Client: The target is a DUF2267 domain-containing protein from Actinomycetes: MRQTHPPDFEHAIHSANIWLKAVCEALGTEDRHLAHRVLRTWLHTLRDRVTVDVAAHFAAQLPELLRGAYYDGWNPSTVPVKYDREAYVNRFVQEAKVSAEDVPRIVPAVTAVVRAHVSPGQLESALEQLPHDIRTLLLQPTTA

The starting design is a 63-residue minibinder: SPYETSEDARRLVRRLRREGKSDEEILDILYELGRRNRYYAWARYQVLYEVWRKYGYFDFFRR

Co-folded model of the target and the binder:
């Protein structure tokens, strides 16, 4: 008999899809690929701006499949990557394939989804490592 | 360097695939190794994500 239980793929898929449906709803879209690109970019930009230990602590709050998305392509020897607000927006444009004018709407909408699904303390600890102008962008009130 | 441990995990995954192990078997092996080494735990999450993408996970807001 195994001493540990492997994760159930159906459960892992279901958990990830709850988050993606929430992102779709927050963006007012049925485009699941857009929701995935947007969430992935949000996770990657946060992951890259914080220290390795903060990044790992935050990752523990994610469902396993999204934790995999979060760790995909991560290079812990280069973090924190000291990008400014302009570089943040451009990275979002390039990686999520959205227009720069939509970033101020999209980013805080994703933040709201993430906040609803993780421990508030863990999210706030990660956000504290961001420059003020970037943190402000992530935390703008969602008006649309 | 951090790459040496991460590279070991990637090398193991490639070897297990060459041996014809199923995705489930690979995930189980990485789970056991990941209990003692975070690089294998991180590799396991990456394999989960690869499998999810392989099965077209976005088409599975289903049933």
């Amino acid at each position: 008999m195994r001493q540990t239980h492997p994760p159930d793929f159906e459960h892992a898929i279901h958990s990830a899809n709850i988050w993606l449906k929430a992102v779709c709803e927050a963006l007012g879209t049925e485009d699941r690929h857009l929701a995935h690109r947007v969430l992935r970019t949000w996770l990657h930009t946060l992951r890259d701006r914080v220290t390795v230990d903060v990044a790992a602590h935050f990752a523990a709050q994610l469902p396993e499949l999204l934790r995999g998305a979060y760790y995909d392509g991560w290079n812990p020897s280069t973090v924190p990557v000291k990008y400014d607000r302009e570089a943040y927006v451009n990275r979002f444009v390039q990686e999520a394939k959205v227009s720069a004018e939509d970033v101020p709407r999209i980013v805080p909408a994703v933040t709201a989804v993430v906040r609803a699904h993780v421990s508030p303390g863990q999210l706030e600890s990660a956000l504290e490592q961001l420059p003020h102008d970037i943190r402000t962008l992530l935390l703008q009130p969602t008006t649309a | 360097s951090p790459y040496e441990t991460s590279e070991d995990a990637r090398r193991l995954v490639r070897r297990l695939r060459r041996e014809g192990k199923s995705d489930e078997e690979i995930l189980d092996i990485l789970y056991e190794l990941g209990r003692r080494n975070r690089y294998y735990a991180w590799a396991r999450y990456q394999v989960l994500y690869e499998v999810w993408r392989k099965y077209g996970y976005f088409d599975f807001f289903r049933r």

How does it sit?

Consultant: Mainly on its third helix. Binder Trp42, Tyr45 and Gln46 gather around target Tyr71, Leu48 and Trp52 meet a hydrophobic patch including target Leu65, and Tyr49 reaches target His36. Binder Arg38 and Arg44 form salt bridges with target Asp53 and Glu64. All structures and binding effects here are predictions, not measurements.

Client: With that as the parent, take R44Y, Y45K and Q46A. Arg44 pairs with target Glu64, Tyr45 hydrogen-bonds to target Arg67, and Gln46 to target Tyr71's backbone. Is binding preserved, improved or reduced?

Consultant: Greatly reduced, by prediction, with no reliable pose. Losing three neighbouring polar links together may be too much.

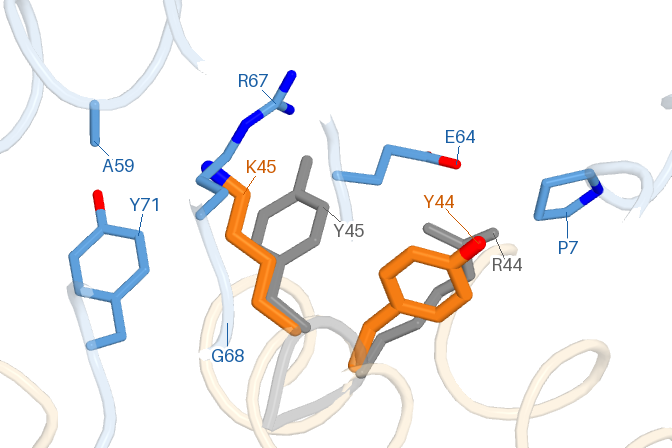
Y45K and R44Y overlaid on the parent's pose near target Glu64, Arg67 and Tyr71, with old side chains gray, new ones orange and target residues blue. Each close-up shows one of several predicted models, with close polar atoms joined by dashes; the text follows the consensus of the predictions, so the two can differ.

Client: Binder Arg53 grazes target Asp72, and Arg62 has no steady partner. Which binds more strongly, the R53H, R62Q candidate or the parent?

Consultant: The parent is predicted stronger. His53 and Gln62 only brush target His36 and Arg32, which doesn't explain the drop.

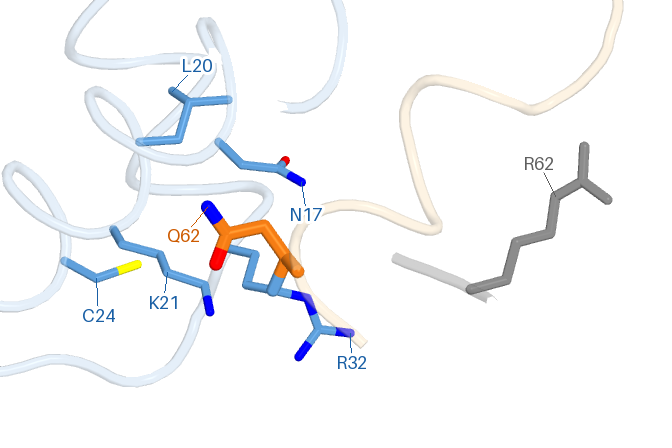
R62Q near target Lys21 and Arg32, with the parent overlaid on the new pose.

Client: Binder Leu27 is off the interface, Tyr49 hydrogen-bonds to target His36 and Arg40, and Val51 skims target Phe9. Is L27F, Y49H, V51E a poorer binder?

Consultant: Yes, far poorer in the prediction, with no dependable pose. Histidine may lack tyrosine's reach, and glutamate puts charge beside a hydrophobic patch.

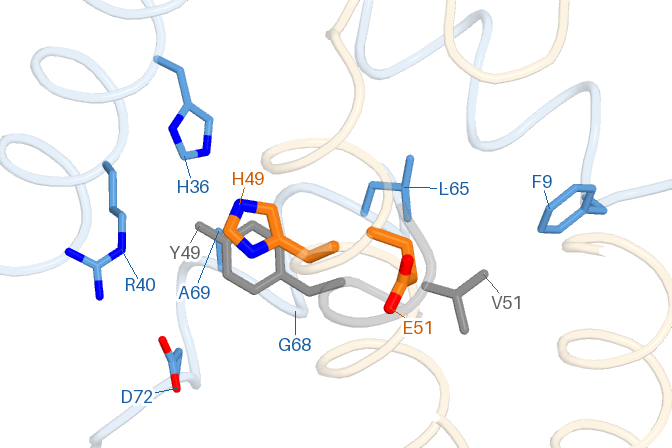
Y49H and V51E near target Phe9, His36 and Arg40.

Client: Does binding get worse or better with E32K, Y45A and Y57D? Glu32 grazes target Thr4, Tyr45 lies against target Glu64, Arg67 and Tyr71, and Tyr57 has no steady contact.

Consultant: Better, the prediction says, so this becomes the parent. Ala45 keeps target Arg67, Asp57 meets target His33, and Lys32 has no steady partner. The pose shifts, bringing binder Trp52 onto target Phe9. That reseating may help, but no single mutation can be credited.

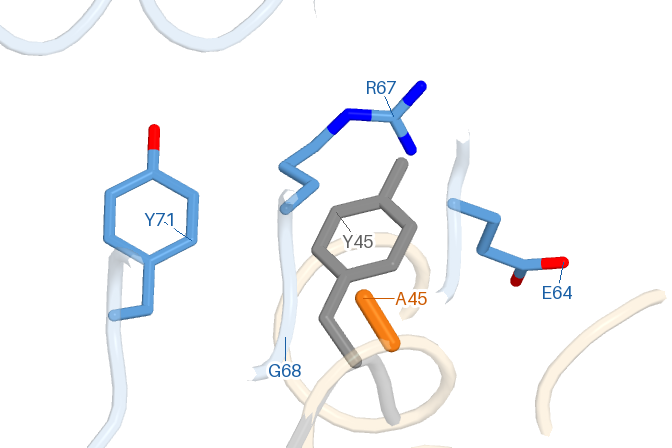
Y45A beside target Glu64, Arg67 and Tyr71.

Client: Would Y31L, R44Y and A45F make it worse or better? Tyr31 has no steady contact, Arg44 pairs with target Glu64, and Ala45 touches target Arg67.

Consultant: Neither, as modelled, so the parent stays. Leu31 remains unengaged and Tyr44 only grazes target Glu64, while Phe45 covers target Glu64, Arg67 and Tyr71. The added packing may offset the lost salt bridge.

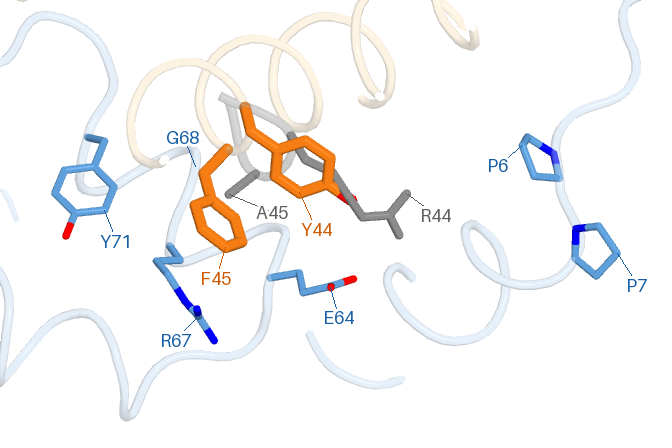
A45F and R44Y near target Glu64, Arg67 and Tyr71.

Client: Binder Pro2 and Arg63 lightly touch target Val52 and the helix around Ile13, respectively, and Arg44 has its salt bridge. What do P2K, R44I and R63T do to binding?

Consultant: Predicted binding falls sharply, and no pose is convincing. Isoleucine cannot pair with target Glu64, but the previous candidate tolerated losing that bridge, so this is an incomplete explanation.

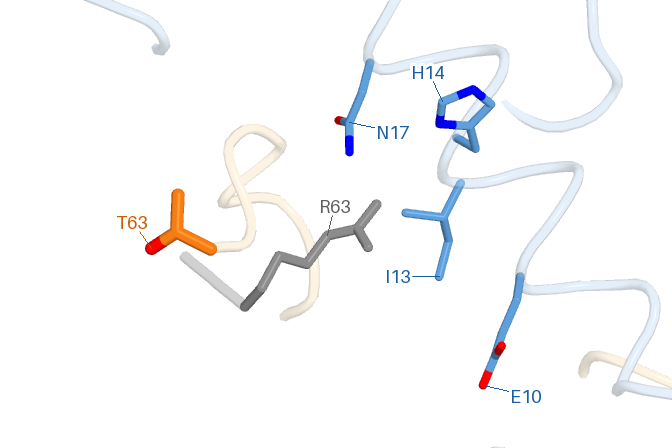
R63T near target Glu10, Ile13, His14 and Asn17.

Client: Rank A45Q, L48Q against the parent. Ala45 touches target Arg67, and Leu48 nestles among target Phe9, Ala12, Glu64 and Leu65.

Consultant: The parent is predicted far stronger. Gln45 makes only glancing contacts, and Gln48 keeps just target Phe9. A polar amide probably suits that greasy patch poorly.

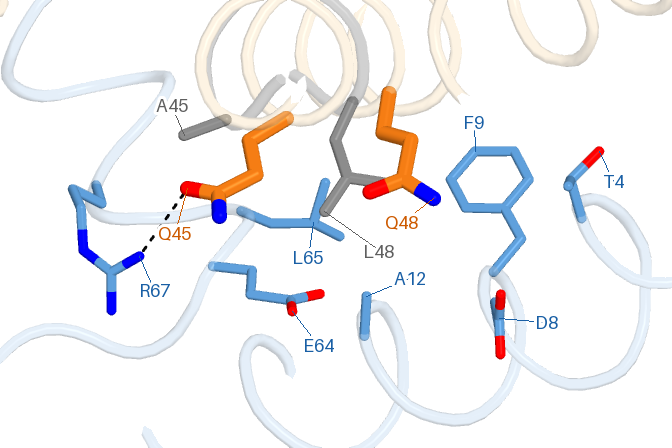
L48Q and A45Q near target Phe9, Leu65 and Arg67.

Client: Is Y31L, A45N, F61L a poorer binder? Tyr31 is unengaged, Ala45 touches target Arg67, and Phe61 rests on target Asn17, Leu20 and Arg32.

Consultant: Yes, it is predicted poorer. Leu31 stays unengaged and Asn45 keeps target Arg67, but Leu61 ends up brushing target Gln3 and His5. The binder's tail may have lost an aromatic anchor.

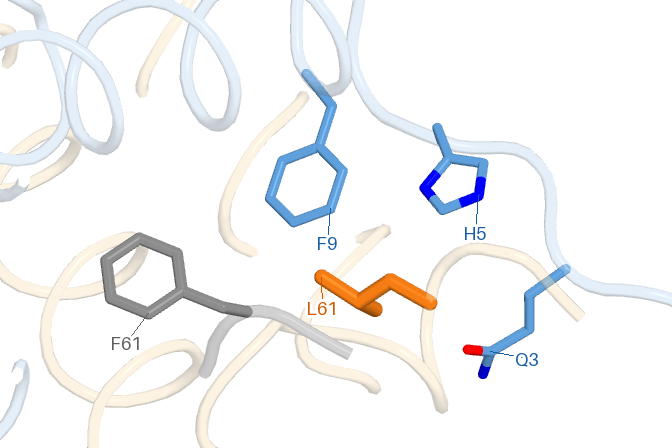
F61L near target Gln3, His5 and Phe9, with the parent overlaid on the new pose.

Client: Binder Arg44 pairs with target Glu64, and Gln46 leans on target Tyr71. Worse or better with R44N and Q46M?

Consultant: Much worse, by prediction, with no trustworthy pose. Asparagine is short, uncharged and a weak helix former, which may matter, though the two mutations aren't separated.

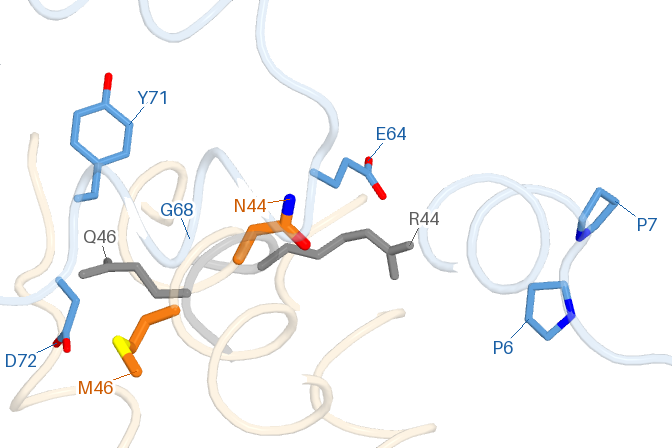
R44N and Q46M near target Glu64 and Tyr71.

Client: Suppose we make A45P, Q46N and D57Y, where the old residues touch target Arg67, Tyr71 and His33 respectively. Worse or better?

Consultant: Far worse, as computed. Pro45 meets target Glu64 and Arg67, Asn46 only skims target Tyr71 and its neighbours, and Tyr57 takes up target Phe9, which binder Trp52 loses. Proline, lacking a backbone NH, probably strains the binding helix.

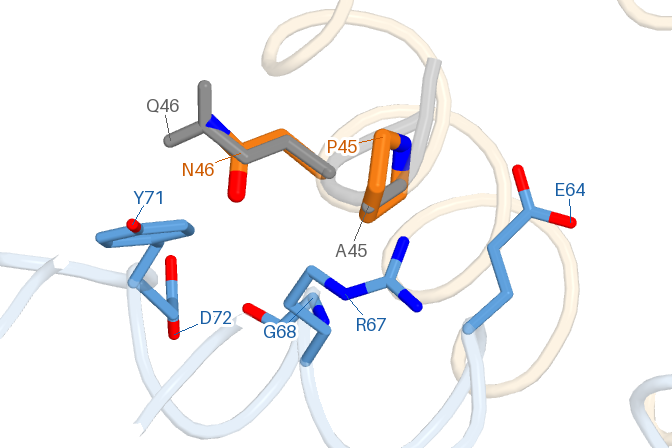
A45P and Q46N near target Glu64, Arg67 and Tyr71.

Client: Is binding preserved, improved or reduced by R44Y, Y49F and W52F? Arg44 pairs with target Glu64, Tyr49 hydrogen-bonds to target His36 and Arg40, and Trp52 contacts target Phe9, Ile13, His36 and Leu65.

Consultant: The prediction is a steep reduction, with no credible pose. Since R44Y was tolerated in one combination, I suspect the missing hydroxyl at 49 or the smaller ring at 52.

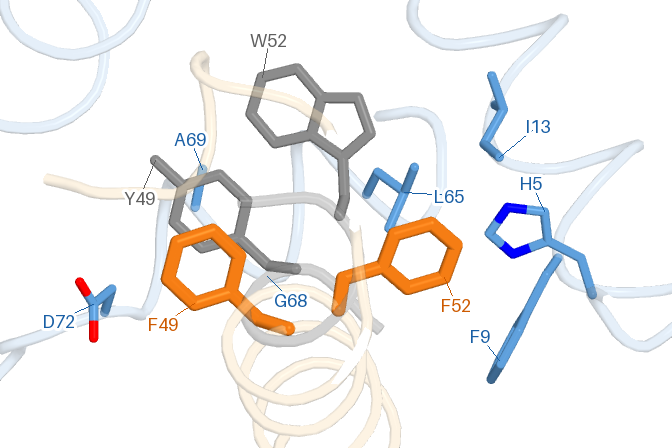
Y49F and W52F near target Phe9, Ile13, Leu65 and Asp72.

Client: Which is stronger, A45F, Q46A, E50Q or the parent? Ala45 touches target Arg67, Gln46 touches target Tyr71, and Glu50 has no steady partner.

Consultant: The candidate is predicted stronger and becomes the parent. Phe45 covers target Glu64, Arg67 and Tyr71, Ala46 touches target Asp72, and Gln50 hydrogen-bonds to that aspartate. Swapping an acid for an amide there plausibly removes repulsion. The shifted pose also brings binder Ser6 and Tyr39 onto target Pro76.

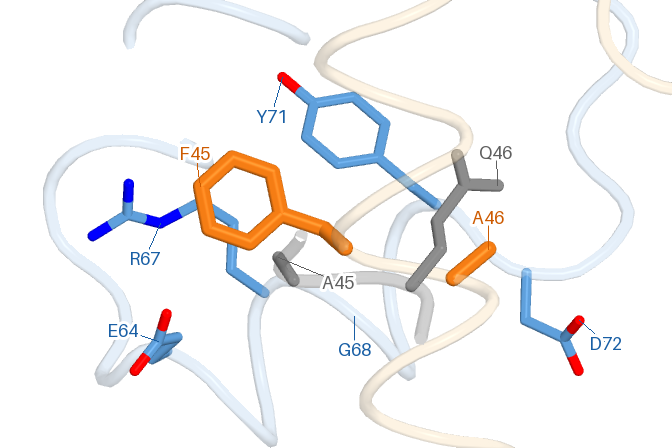
A45F and Q46A near target Arg67, Tyr71 and Asp72.

Client: Binder Tyr39 rests on target Pro76, and Trp42 sits among target Val52, Ala56, Tyr71, Trp74 and Pro76. Is Y39D, W42R a poorer binder?

Consultant: Yes, much poorer as modelled, without a reliable pose. Charged side chains probably cannot replace rings on this largely nonpolar surface.

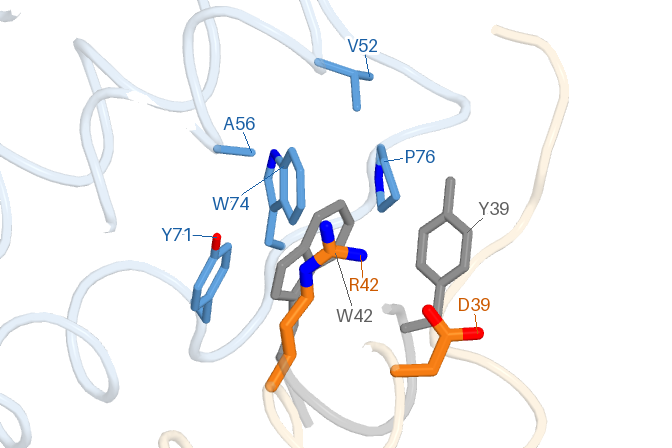
W42R and Y39D near target Tyr71, Trp74 and Pro76.

Client: Does binding get worse or better with E4M and R44Y? Glu4 has no steady contact, and Arg44 now only grazes target Glu64.

Consultant: Better, by prediction, and both are carried forward. Tyr44 lies against target Pro6, and Met4 brushes target Pro76. The pose shifts so that binder Tyr3 meets target Val52 and Ala56 and hydrogen-bonds to target Asp53, which binder Arg38 releases. With its own salt bridge already gone, Arg44 probably had little left to lose.

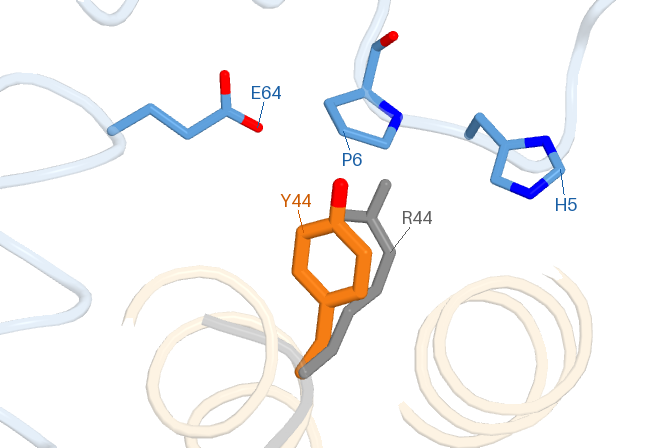
R44Y near target His5, Pro6 and Glu64.

Client: Binder Tyr31 now touches target Thr4, and Trp42 contacts target Tyr71, Trp74 and Pro76. Would Y31L with W42F be worse or better?

Consultant: Far worse, the prediction says. Leu31 loses target Thr4, Phe42 loses target Pro76, and binder Tyr3 loses its hydrogen bond. Y31L was tolerated once, but before position 31 made contact, so either smaller side chain could be responsible.

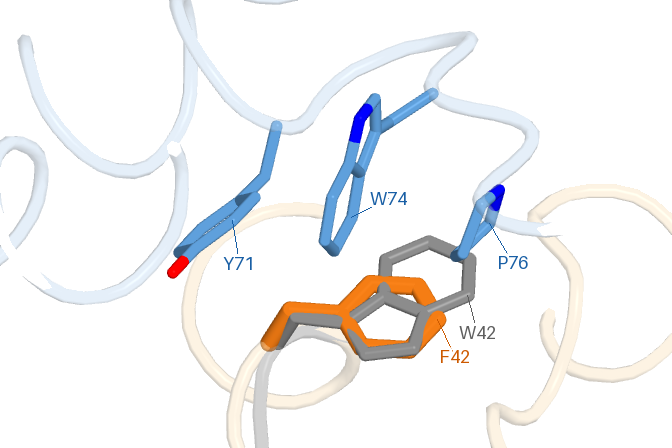
W42F beside target Tyr71, Trp74 and Pro76.

Client: Met4 brushes target Pro76, Leu27 is off the interface, and Trp42 has those same three partners. How does binding fare with M4Y, L27T and W42V?

Consultant: It is predicted to drop steeply, with no dependable pose. Valine probably covers too little of tryptophan's site, and threonine might disturb the binder's fold.

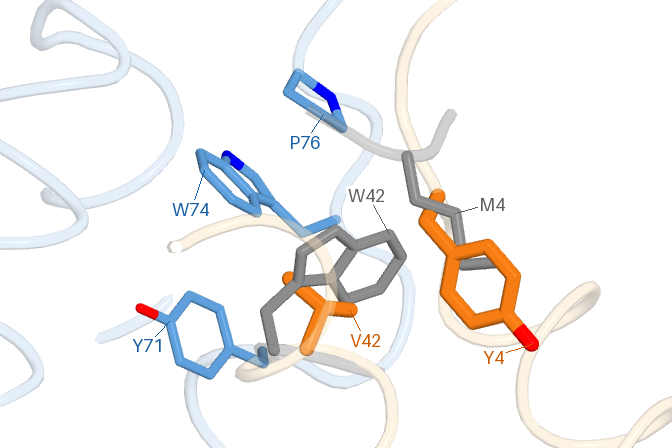
W42V and M4Y near target Tyr71, Trp74 and Pro76.

Client: Rank A46R, D59G against the parent. Ala46 now touches target Tyr71, and Asp59 grazes target Arg32.

Consultant: The parent is predicted stronger. Arg46 contacts target Tyr71 and Asp72, and Gly59 skims target Ile13 and Asn17. The shifted pose restores binder Arg38's salt bridge but pulls binder Tyr3 off target Val52, Asp53 and Ala56, which may be the greater loss.

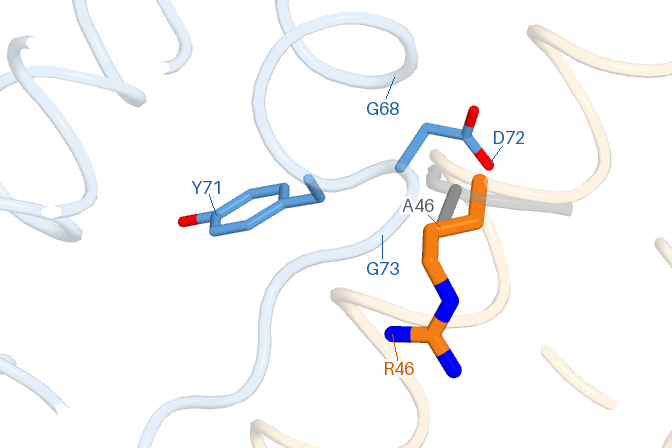
A46R near target Tyr71 and Asp72.

Client: Which design is best overall?

Consultant: The one carrying E4M, E32K, R44Y, Y45F, Q46A, E50Q and Y57D, predicted to bind far better than the start: SPYMTSEDARRLVRRLRREGKSDEEILDILYKLGRRNRYYAWAYFAVLYQVWRKYGDFDFFRR

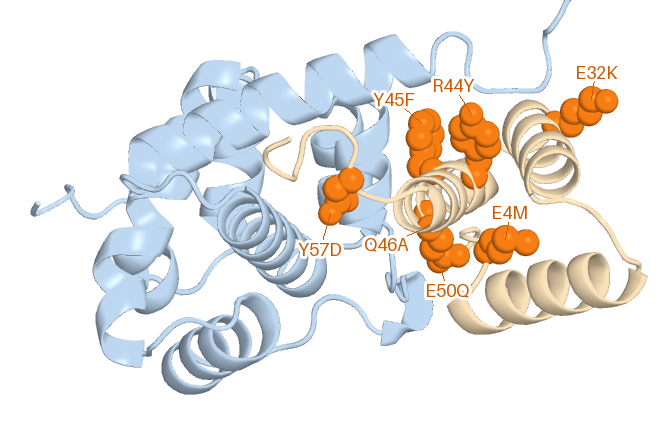
The final complex, target pale blue and binder pale orange, with side chains that differ from the start as orange spheres.

Client: What does this target want from a binder?

Consultant: The predictions favor a helix with a large hydrophobic face, though mutations always came in groups, so individual roles are inferred. They favor tryptophan at binder position 42 against target Tyr71, Trp74 and Pro76, leucine at 48 and tryptophan at 52 against target Phe9 and Leu65, and tyrosine at 49 bonding to target His36.

Around that core, the best predicted arrangement has rings at 44 and 45, a small residue at 46 and a neutral amide at 50 for target Asp72. Binder Tyr3 and Phe60 hold the edges, near target Asp53 and Leu20. The starting salt bridges look dispensable. The predictions argue against shrinking the core aromatics, putting charged or polar side chains at 42 or 48, and placing proline in the binding helix.